# Designing a minibinder against the 4-hydroxyphenylacetate decarboxylase small subunit

Target, the 4-hydroxyphenylacetate decarboxylase small subunit from Enterobacteriaceae: MSMEYTCNDCQKCAPFDVFKGTCEQSQQRVLLDSPINGCAAFVRKNQCKFCQRYCVKAGTEFVGQCHDKMVYPTMSACETFQPLI

Starting binder: HLKRRLDRALEKASKGTTLSYELYESILNLIVRMINEGILSEKDIKRIKRKLKKVLKRMKSKREAKIIAKRFSDILDWNN

The two are predicted to dock like this:
């Protein structure tokens, strides 16, 4: 079962504001929430939402827990990161 | 001190009509660290919400401001 990824999930995306970034592969401005649609250059970021231990808090979409600490989904993964497959 | 760093970041954010990704991430990280360390009082949360409202009021896009407001609300009301 594959995850649906966006441009903000890619290591090659350089965000400049909350909703926009530059794709380093295409050198084009992108919306961070744009789907990648099978982009061959995609490399997943190490973010908390991609950790095996990440659990979203019920009733929210932007708060979760990882290793008993509060995190947000796009937060950079810590040293104990256990990546999803 | 984390509270002073957060206040300075929020003040800097209130001066623009857009929110840079770097500043947005700094504010998120500081709030999350303070929550995990248990150093935010109810008074602190009200103050942070007031400052965030000031930031969001100046934003160019009302739709984007609503999204950011919801994200910070989810975080700041973690214990509710």

All structures and binding effects described here are computed rather than measured.

## Candidate 1: W78Y

With W78Y, the binder likely ranks above the starting design. In the loop near the binder's C terminus, both rings lie against target K57, V63 and M70, and the backbone hydrogen-bonds to K57. Tyrosine adds a hydrogen bond to target Q65, which may explain the gain. This candidate becomes the baseline.

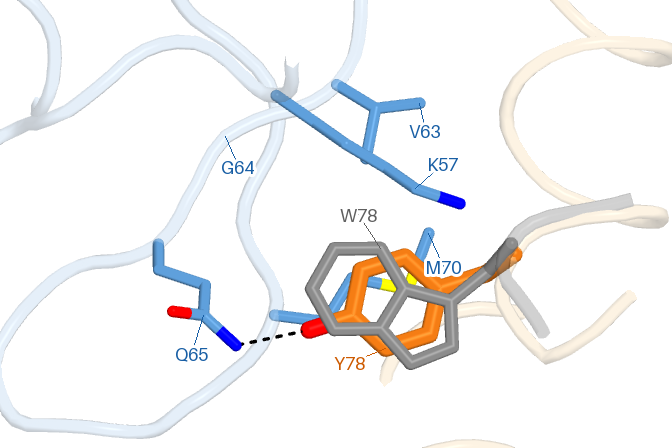
W78Y with target K57, V63, Q65 and M70, showing the old side chain in gray, the new one in orange and target residues in blue. Throughout, dashed lines are the polar contacts of just the one model drawn; a bond that most other predictions lack is treated as absent in the text.

## Candidate 2: M59Q

Introducing M59Q leaves predicted affinity essentially unchanged. Neither methionine nor the more polar glutamine keeps a lasting contact with the target from this binder loop. The baseline retains M59.

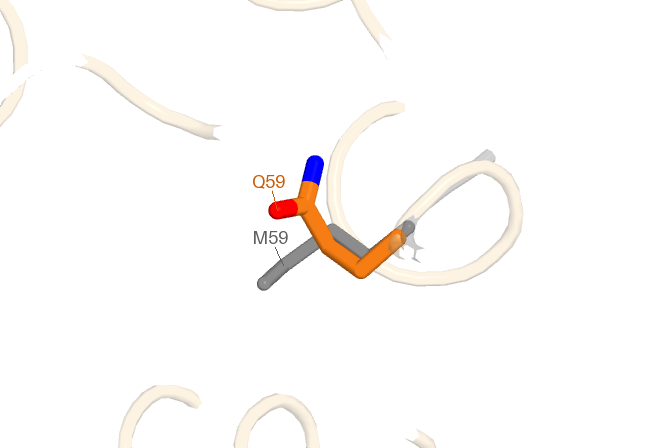
M59Q, with no target residue near enough to draw.

## Candidate 3: I67V

I67V is expected to leave binding about as it is. Valine is one carbon smaller than isoleucine but still reaches target F19 from the binder's helix 4, so the extra carbon seems to matter little. I67 stays.

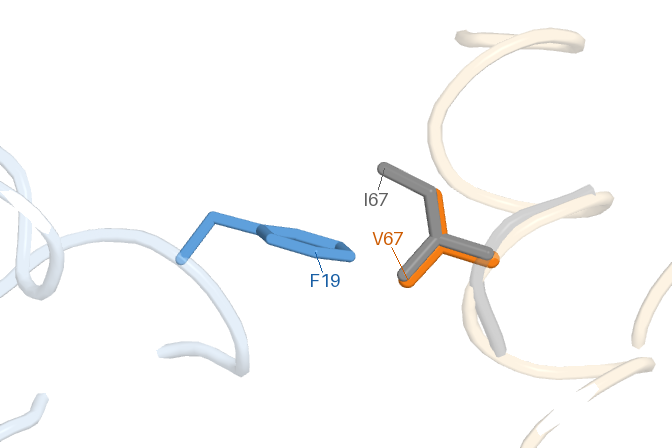
I67V beside target F19.

## Candidate 4: E64K

For E64K, predicted binding holds steady versus the baseline. Both side chains rest against target F19 from helix 4, plausibly through their methylene groups. Lysine also brings a positive charge close to target K20, but any repulsion appears tolerable. The substitution is not kept.

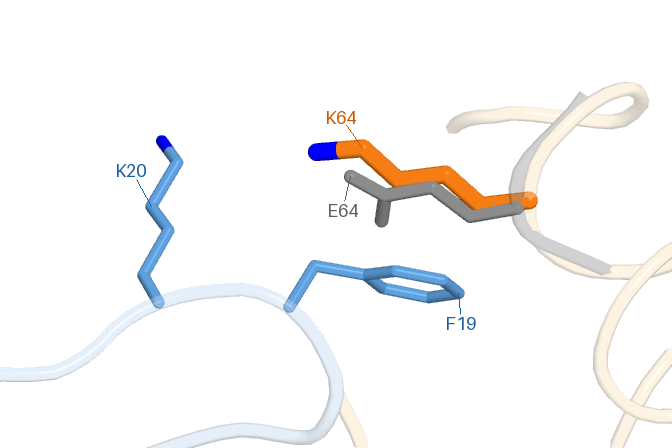
E64K beside target F19 and K20.

## Candidate 5: L19K and Y24E

With L19K and Y24E, the binder likely ranks below the baseline. Its L19, in a loop, and Y24, in helix 2, both cover target V18. Their charged replacements give that up: K19 finds no stable partner, and the backbone of E24 hydrogen-bonds to target Y72.

The binder also shifts. Its Y21 loses contact with target L32 and a backbone hydrogen bond to target F16, and its E25 no longer bonds to Y72. In helix 4, R63 meets target F19, while E64 bonds to the V18 backbone but approaches the like charge of target D17. Losing hydrophobic cover on V18 is a plausible cause, though neither substitution is isolated. Both are dropped.

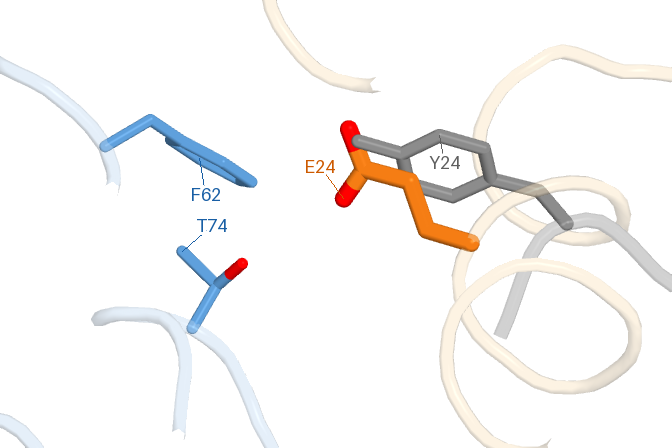
Y24E with target F62 and T74, the old binder laid onto the new pose.

## Candidate 6: Y78F

Introducing Y78F sharply decreases predicted affinity. The binder's ring still touches target K57, V63 and M70, but the hydrogen bond to Q65 disappears, as does the backbone bond to K57. Elsewhere, binder N29 loses its bond to target Y72 and binder I75 leaves M70.

Tryptophan also lacks the Q65 bond, yet keeps the one to K57. A ring bearing a polar group may therefore seat this loop better than a purely hydrophobic one. Y78 stays.

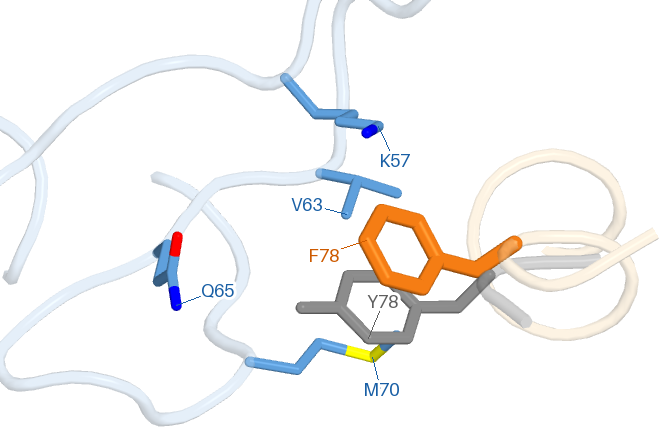
Y78F among target K57, V63, Q65 and M70.

## Candidate 7: L28F

L28F is expected to weaken binding greatly. From the binder's helix 2, leucine touches both target F62 and Y72, whereas phenylalanine reaches only Y72. Binder V32 also loses target M75, I75 loses target F62, and Y78 loses its bond to target Q65. The larger, rigid ring probably fits poorly between the target's aromatics and displaces its neighbors. L28 is retained.

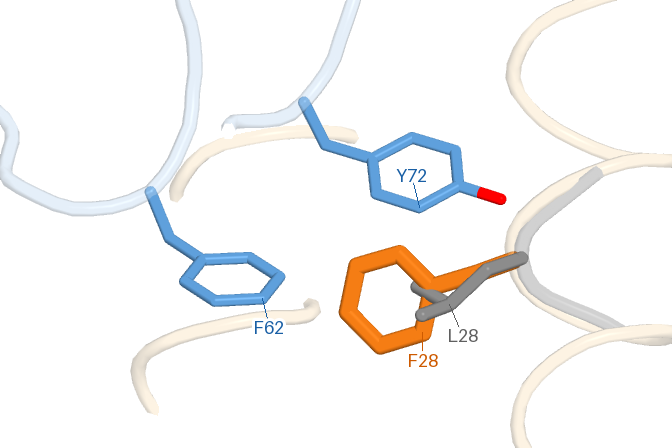
L28F with target F62 and Y72.

## Candidate 8: N29D and D74E

For N29D with D74E, predicted binding improves over the baseline. In the binder's helix 2, D29 preserves asparagine's hydrogen bond to target Y72 and also lies against that residue. In helix 4, E74 keeps the contact with target T60 and hydrogen-bonds to the backbone of target E61 and F62. Binder K70 gains a salt bridge to E61, while binder E25 lets go of Y72 and I75 leaves target V63.

Carboxylates are good acceptors for a tyrosine hydroxyl or a backbone NH, so either substitution could help. Both enter the baseline.

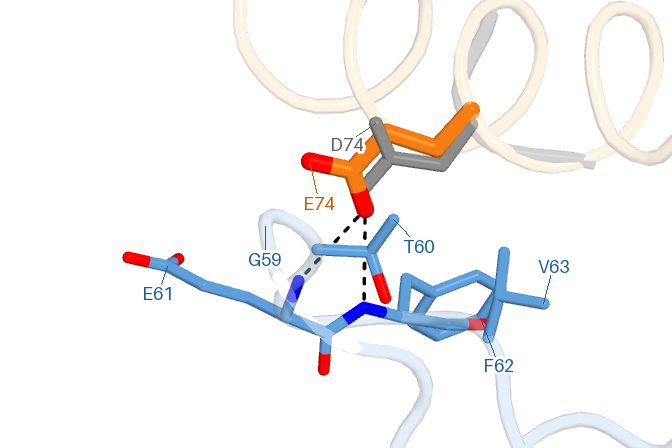
D74E beside the target stretch from G59 to V63.

## Candidate 9: R33E

With R33E, the binder likely ranks alongside the baseline. This helix 2 position makes no sustained target contact with either side chain, which probably explains why reversing its charge matters so little. R33 stays.

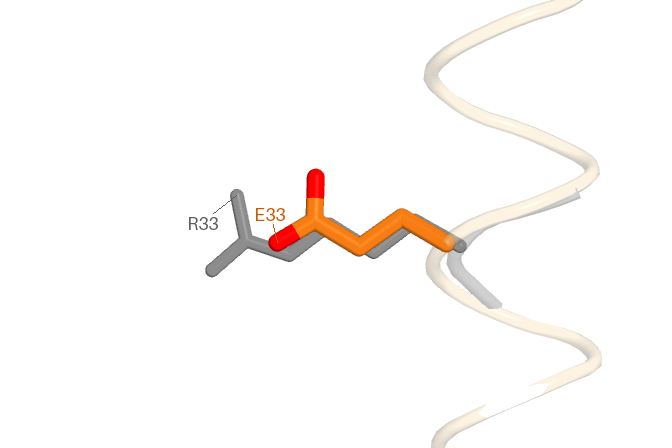
R33E, with no target residue within drawing range.

## Candidate 10: E25V

Introducing E25V leaves predicted affinity about the same. In the current baseline, E25 on the binder's helix 2 only grazes target Y72 and T74, and valine just brushes Y72. There appears to be little to lose here, and the substitution is set aside.

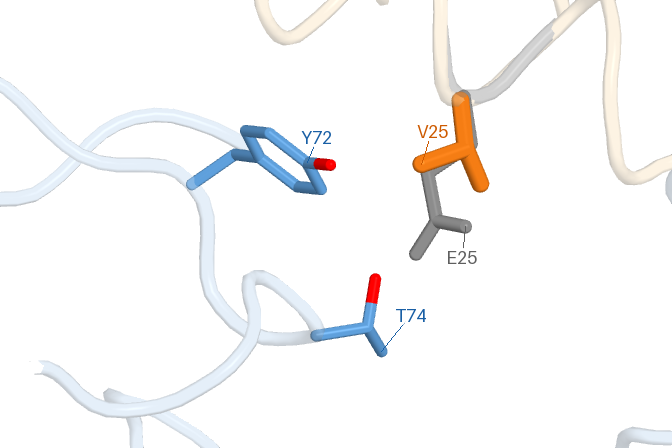
E25V near target Y72 and T74.

## Candidate 11: Y24F and D29S

Y24F with D29S is expected to weaken binding. In the binder's helix 2, F24 keeps target V18 and adds F62, but the short S29 loses the hydrogen bond to target Y72 and hardly reaches it. Binder E25 resumes its bond and contact with Y72, and I75 returns to target V63, without making up the difference. The loss at position 29 is a reasonable suspect, but removing the Y24 hydroxyl could also contribute. Neither is kept.

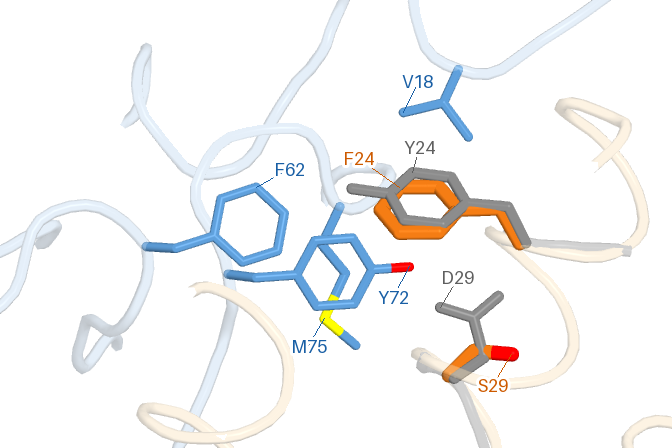
Y24F and D29S with target V18, F62, Y72 and M75.

## Candidate 12: E25M and E74T

For E25M with E74T, predicted binding deteriorates badly versus the baseline. On the binder's helix 2, M25 makes fuller contact with target Y72. On helix 4, T74 touches target T60 and V63 but lacks glutamate's hydrogen bonds to the E61 and F62 backbone, and binder K70 loses its salt bridge to E61.

Since position 25 tolerates valine, the missing carboxylate at 74 is the likelier cause, although this pair cannot establish that. The baseline stands.

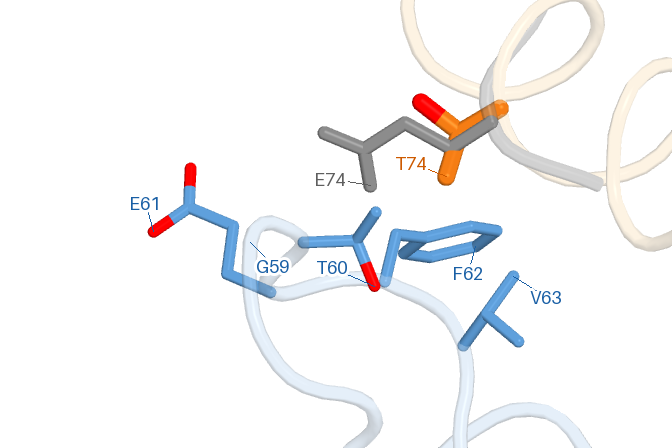
E74T beside target G59, T60, E61, F62 and V63.

## Candidate 13: H1N

With H1N, the binder likely ranks above the baseline. Neither histidine nor asparagine at the binder's N-terminal loop has a persistent target contact, so the contacts do not explain the gain. H1N is carried forward.

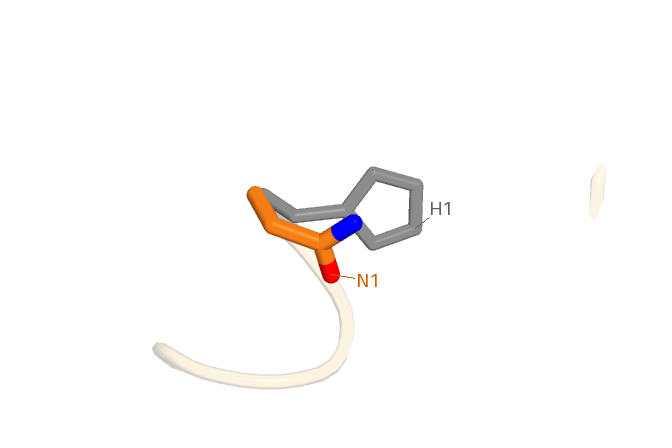
H1N, with no target residue close enough to show.

## Candidate 14: E64N

Introducing E64N leaves predicted affinity largely unchanged. In this baseline, the binder's E64 touches target F19 and forms a salt bridge with target K20. Asparagine keeps only the F19 contact. Together with E64K, this suggests that charge matters little at this helix 4 position. E64 stays.

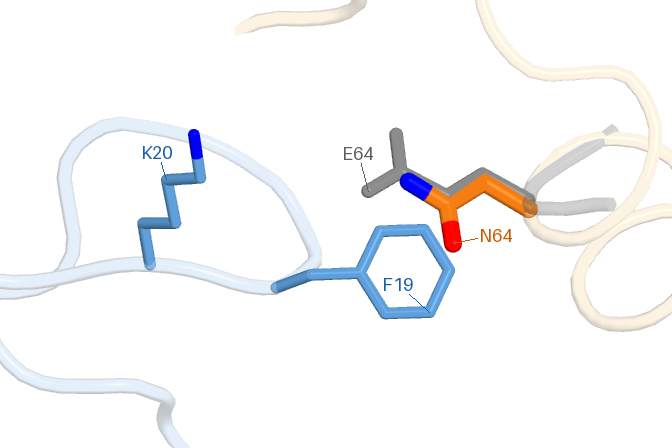
E64N next to target F19 and K20.

## Candidate 15: Y21K and E25I

Y21K with E25I is expected to weaken binding. From the binder's helix 2, Y21 spreads across target P15, F16, D17, V18 and L32, and makes a backbone-to-backbone hydrogen bond with F16. Lysine keeps only the P15 and D17 contacts. I25, like glutamate, merely skims target Y72.

Binder D29 also draws back from Y72, and the salt bridge from binder E64 to target K20 opens. The larger contact loss is at position 21, making it the main suspect. Both substitutions are dropped.

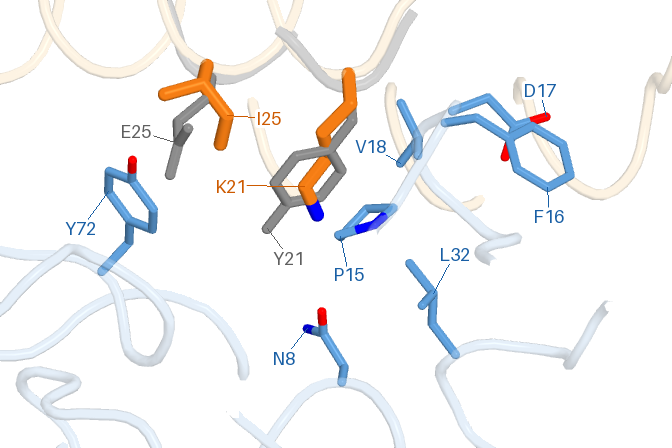
Y21K and E25I with target N8, P15 to V18, L32 and Y72.

## Candidate 16: Y21K

For Y21K alone, predicted binding deteriorates versus the baseline. The binder's lysine again touches only target P15 and D17, giving up F16, V18, L32 and the backbone hydrogen bond. Y21K is thus enough to cause a decline without E25I. A slender, charged chain apparently cannot replace a broad ring on this largely hydrophobic patch, even with acidic D17 nearby. Y21 stays.

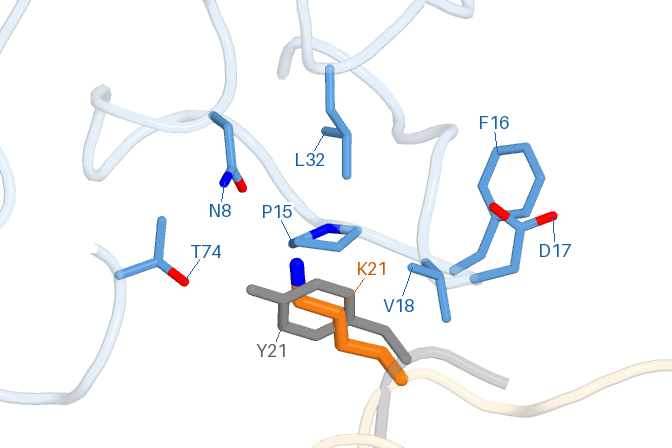
Y21K with target N8, P15 to V18, L32 and T74.

## Candidate 17: E25R

With E25R, the binder likely ranks alongside the baseline. Where glutamate only grazes target Y72, the long arginine lies against it and hydrogen-bonds to Y72, S76 and the T74 backbone of the target. Binder D29, however, loses its close packing with Y72. That trade, or the cost of taking polar groups out of water, may cancel the new bonds. E25 is retained.

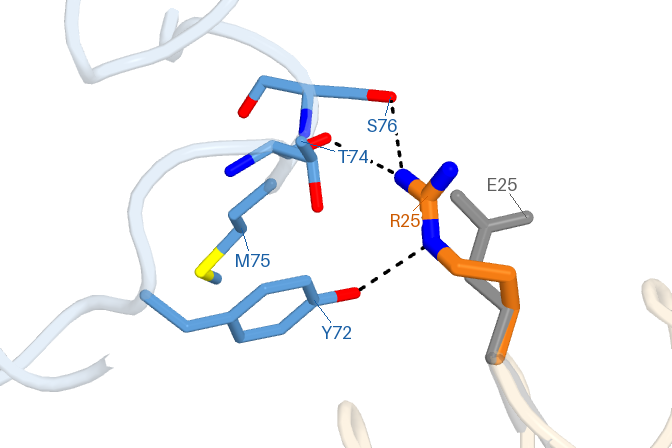
E25R with target Y72, T74, M75 and S76.

## Candidate 18: V32F

V32F is predicted to leave affinity roughly where it is. On the binder's helix 2, phenylalanine keeps valine's contacts with target M70, Y72 and M75 and extends to V71. Binder Y21 gains a hydrogen bond to target N8, I75 reaches target V63, and Y78 reaches target T60.

In exchange, binder L28 loses target F62, I75 loses M70, and the salt bridge from binder K70 to target E61 breaks. The extra bulk seems to redistribute contacts without a net benefit, and V32 stays.

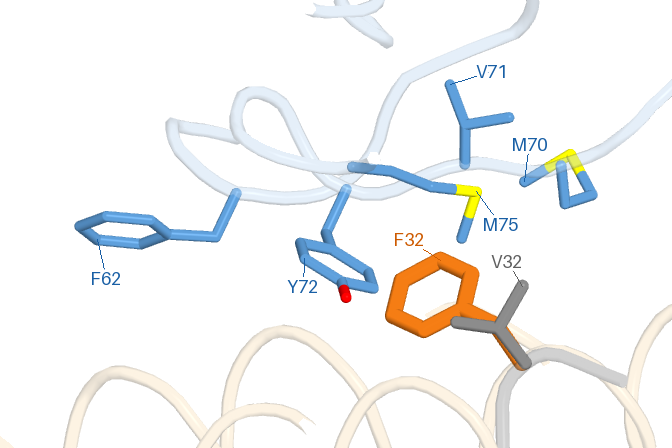
V32F among target F62, M70, V71, Y72 and M75.

## Candidate 19: E74D

E74D is expected to leave binding much as it is. Returning this helix 4 position to aspartate preserves the target T60 contact and the hydrogen bonds to the E61 and F62 backbone. Binder K70 loses its salt bridge to E61, and binder I75 gains target V63.

The carboxylate therefore seems more important than its reach or the neighboring salt bridge. This also hints that N29D contributed to the gain in candidate 8, though it is never tried alone. E74 stays.

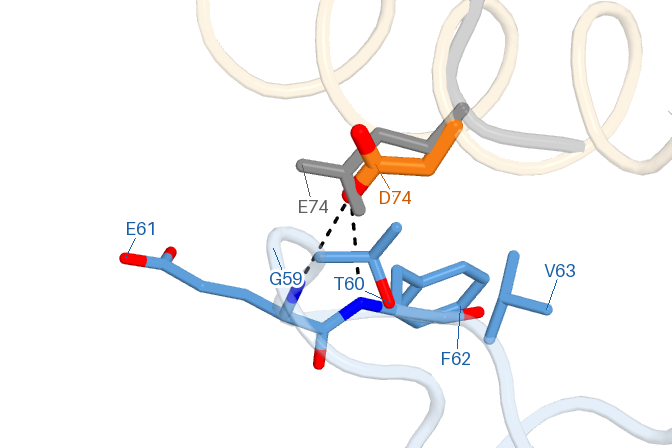
E74D alongside target residues G59 to V63.

## The resulting design

The best design is candidate 13, carrying H1N, N29D, D74E and W78Y. Its modelled interface is confident, and it is predicted to bind far better than the starting design.

Final sequence: NLKRRLDRALEKASKGTTLSYELYESILDLIVRMINEGILSEKDIKRIKRKLKKVLKRMKSKREAKIIAKRFSEILDYNN

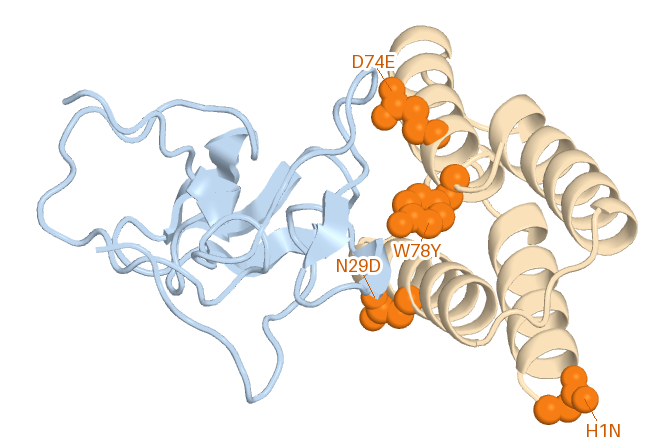
The whole final complex, with the target in pale blue, the binder in pale orange and side chains that differ from the start as orange spheres.

## What this target wants from a binder

The predictions favor hydrophobic coverage of two target patches. Around target P15 to F19, the binder uses the broad ring of Y21, with L19, Y24, I67 and I68 covering V18 and F19. Around target F62, M70 and Y72, it uses L28, V32, I35 and I75. Size matters locally: position 28 prefers leucine to phenylalanine, while position 32 accepts a ring.

The favored polar contacts come from aspartate at binder position 29, facing target Y72, and either acidic residue at 74, facing the target's E61 and F62 backbone. Binder N36 also bonds to the backbone of target M70. Tyrosine is the best ring tried at 78, beside target K57, V63 and M70, although its bond to Q65 does not persist in the final model.

The predictions argue against lysine at binder position 21 and phenylalanine at 28 or 78. On the weaker evidence of paired substitutions, they also disfavor charges at 19 and 24, serine at 29 and threonine at 74. Positions 25, 33, 59, 64 and 67 tolerate the single substitutions tried, and added contacts alone do not reliably raise predicted affinity.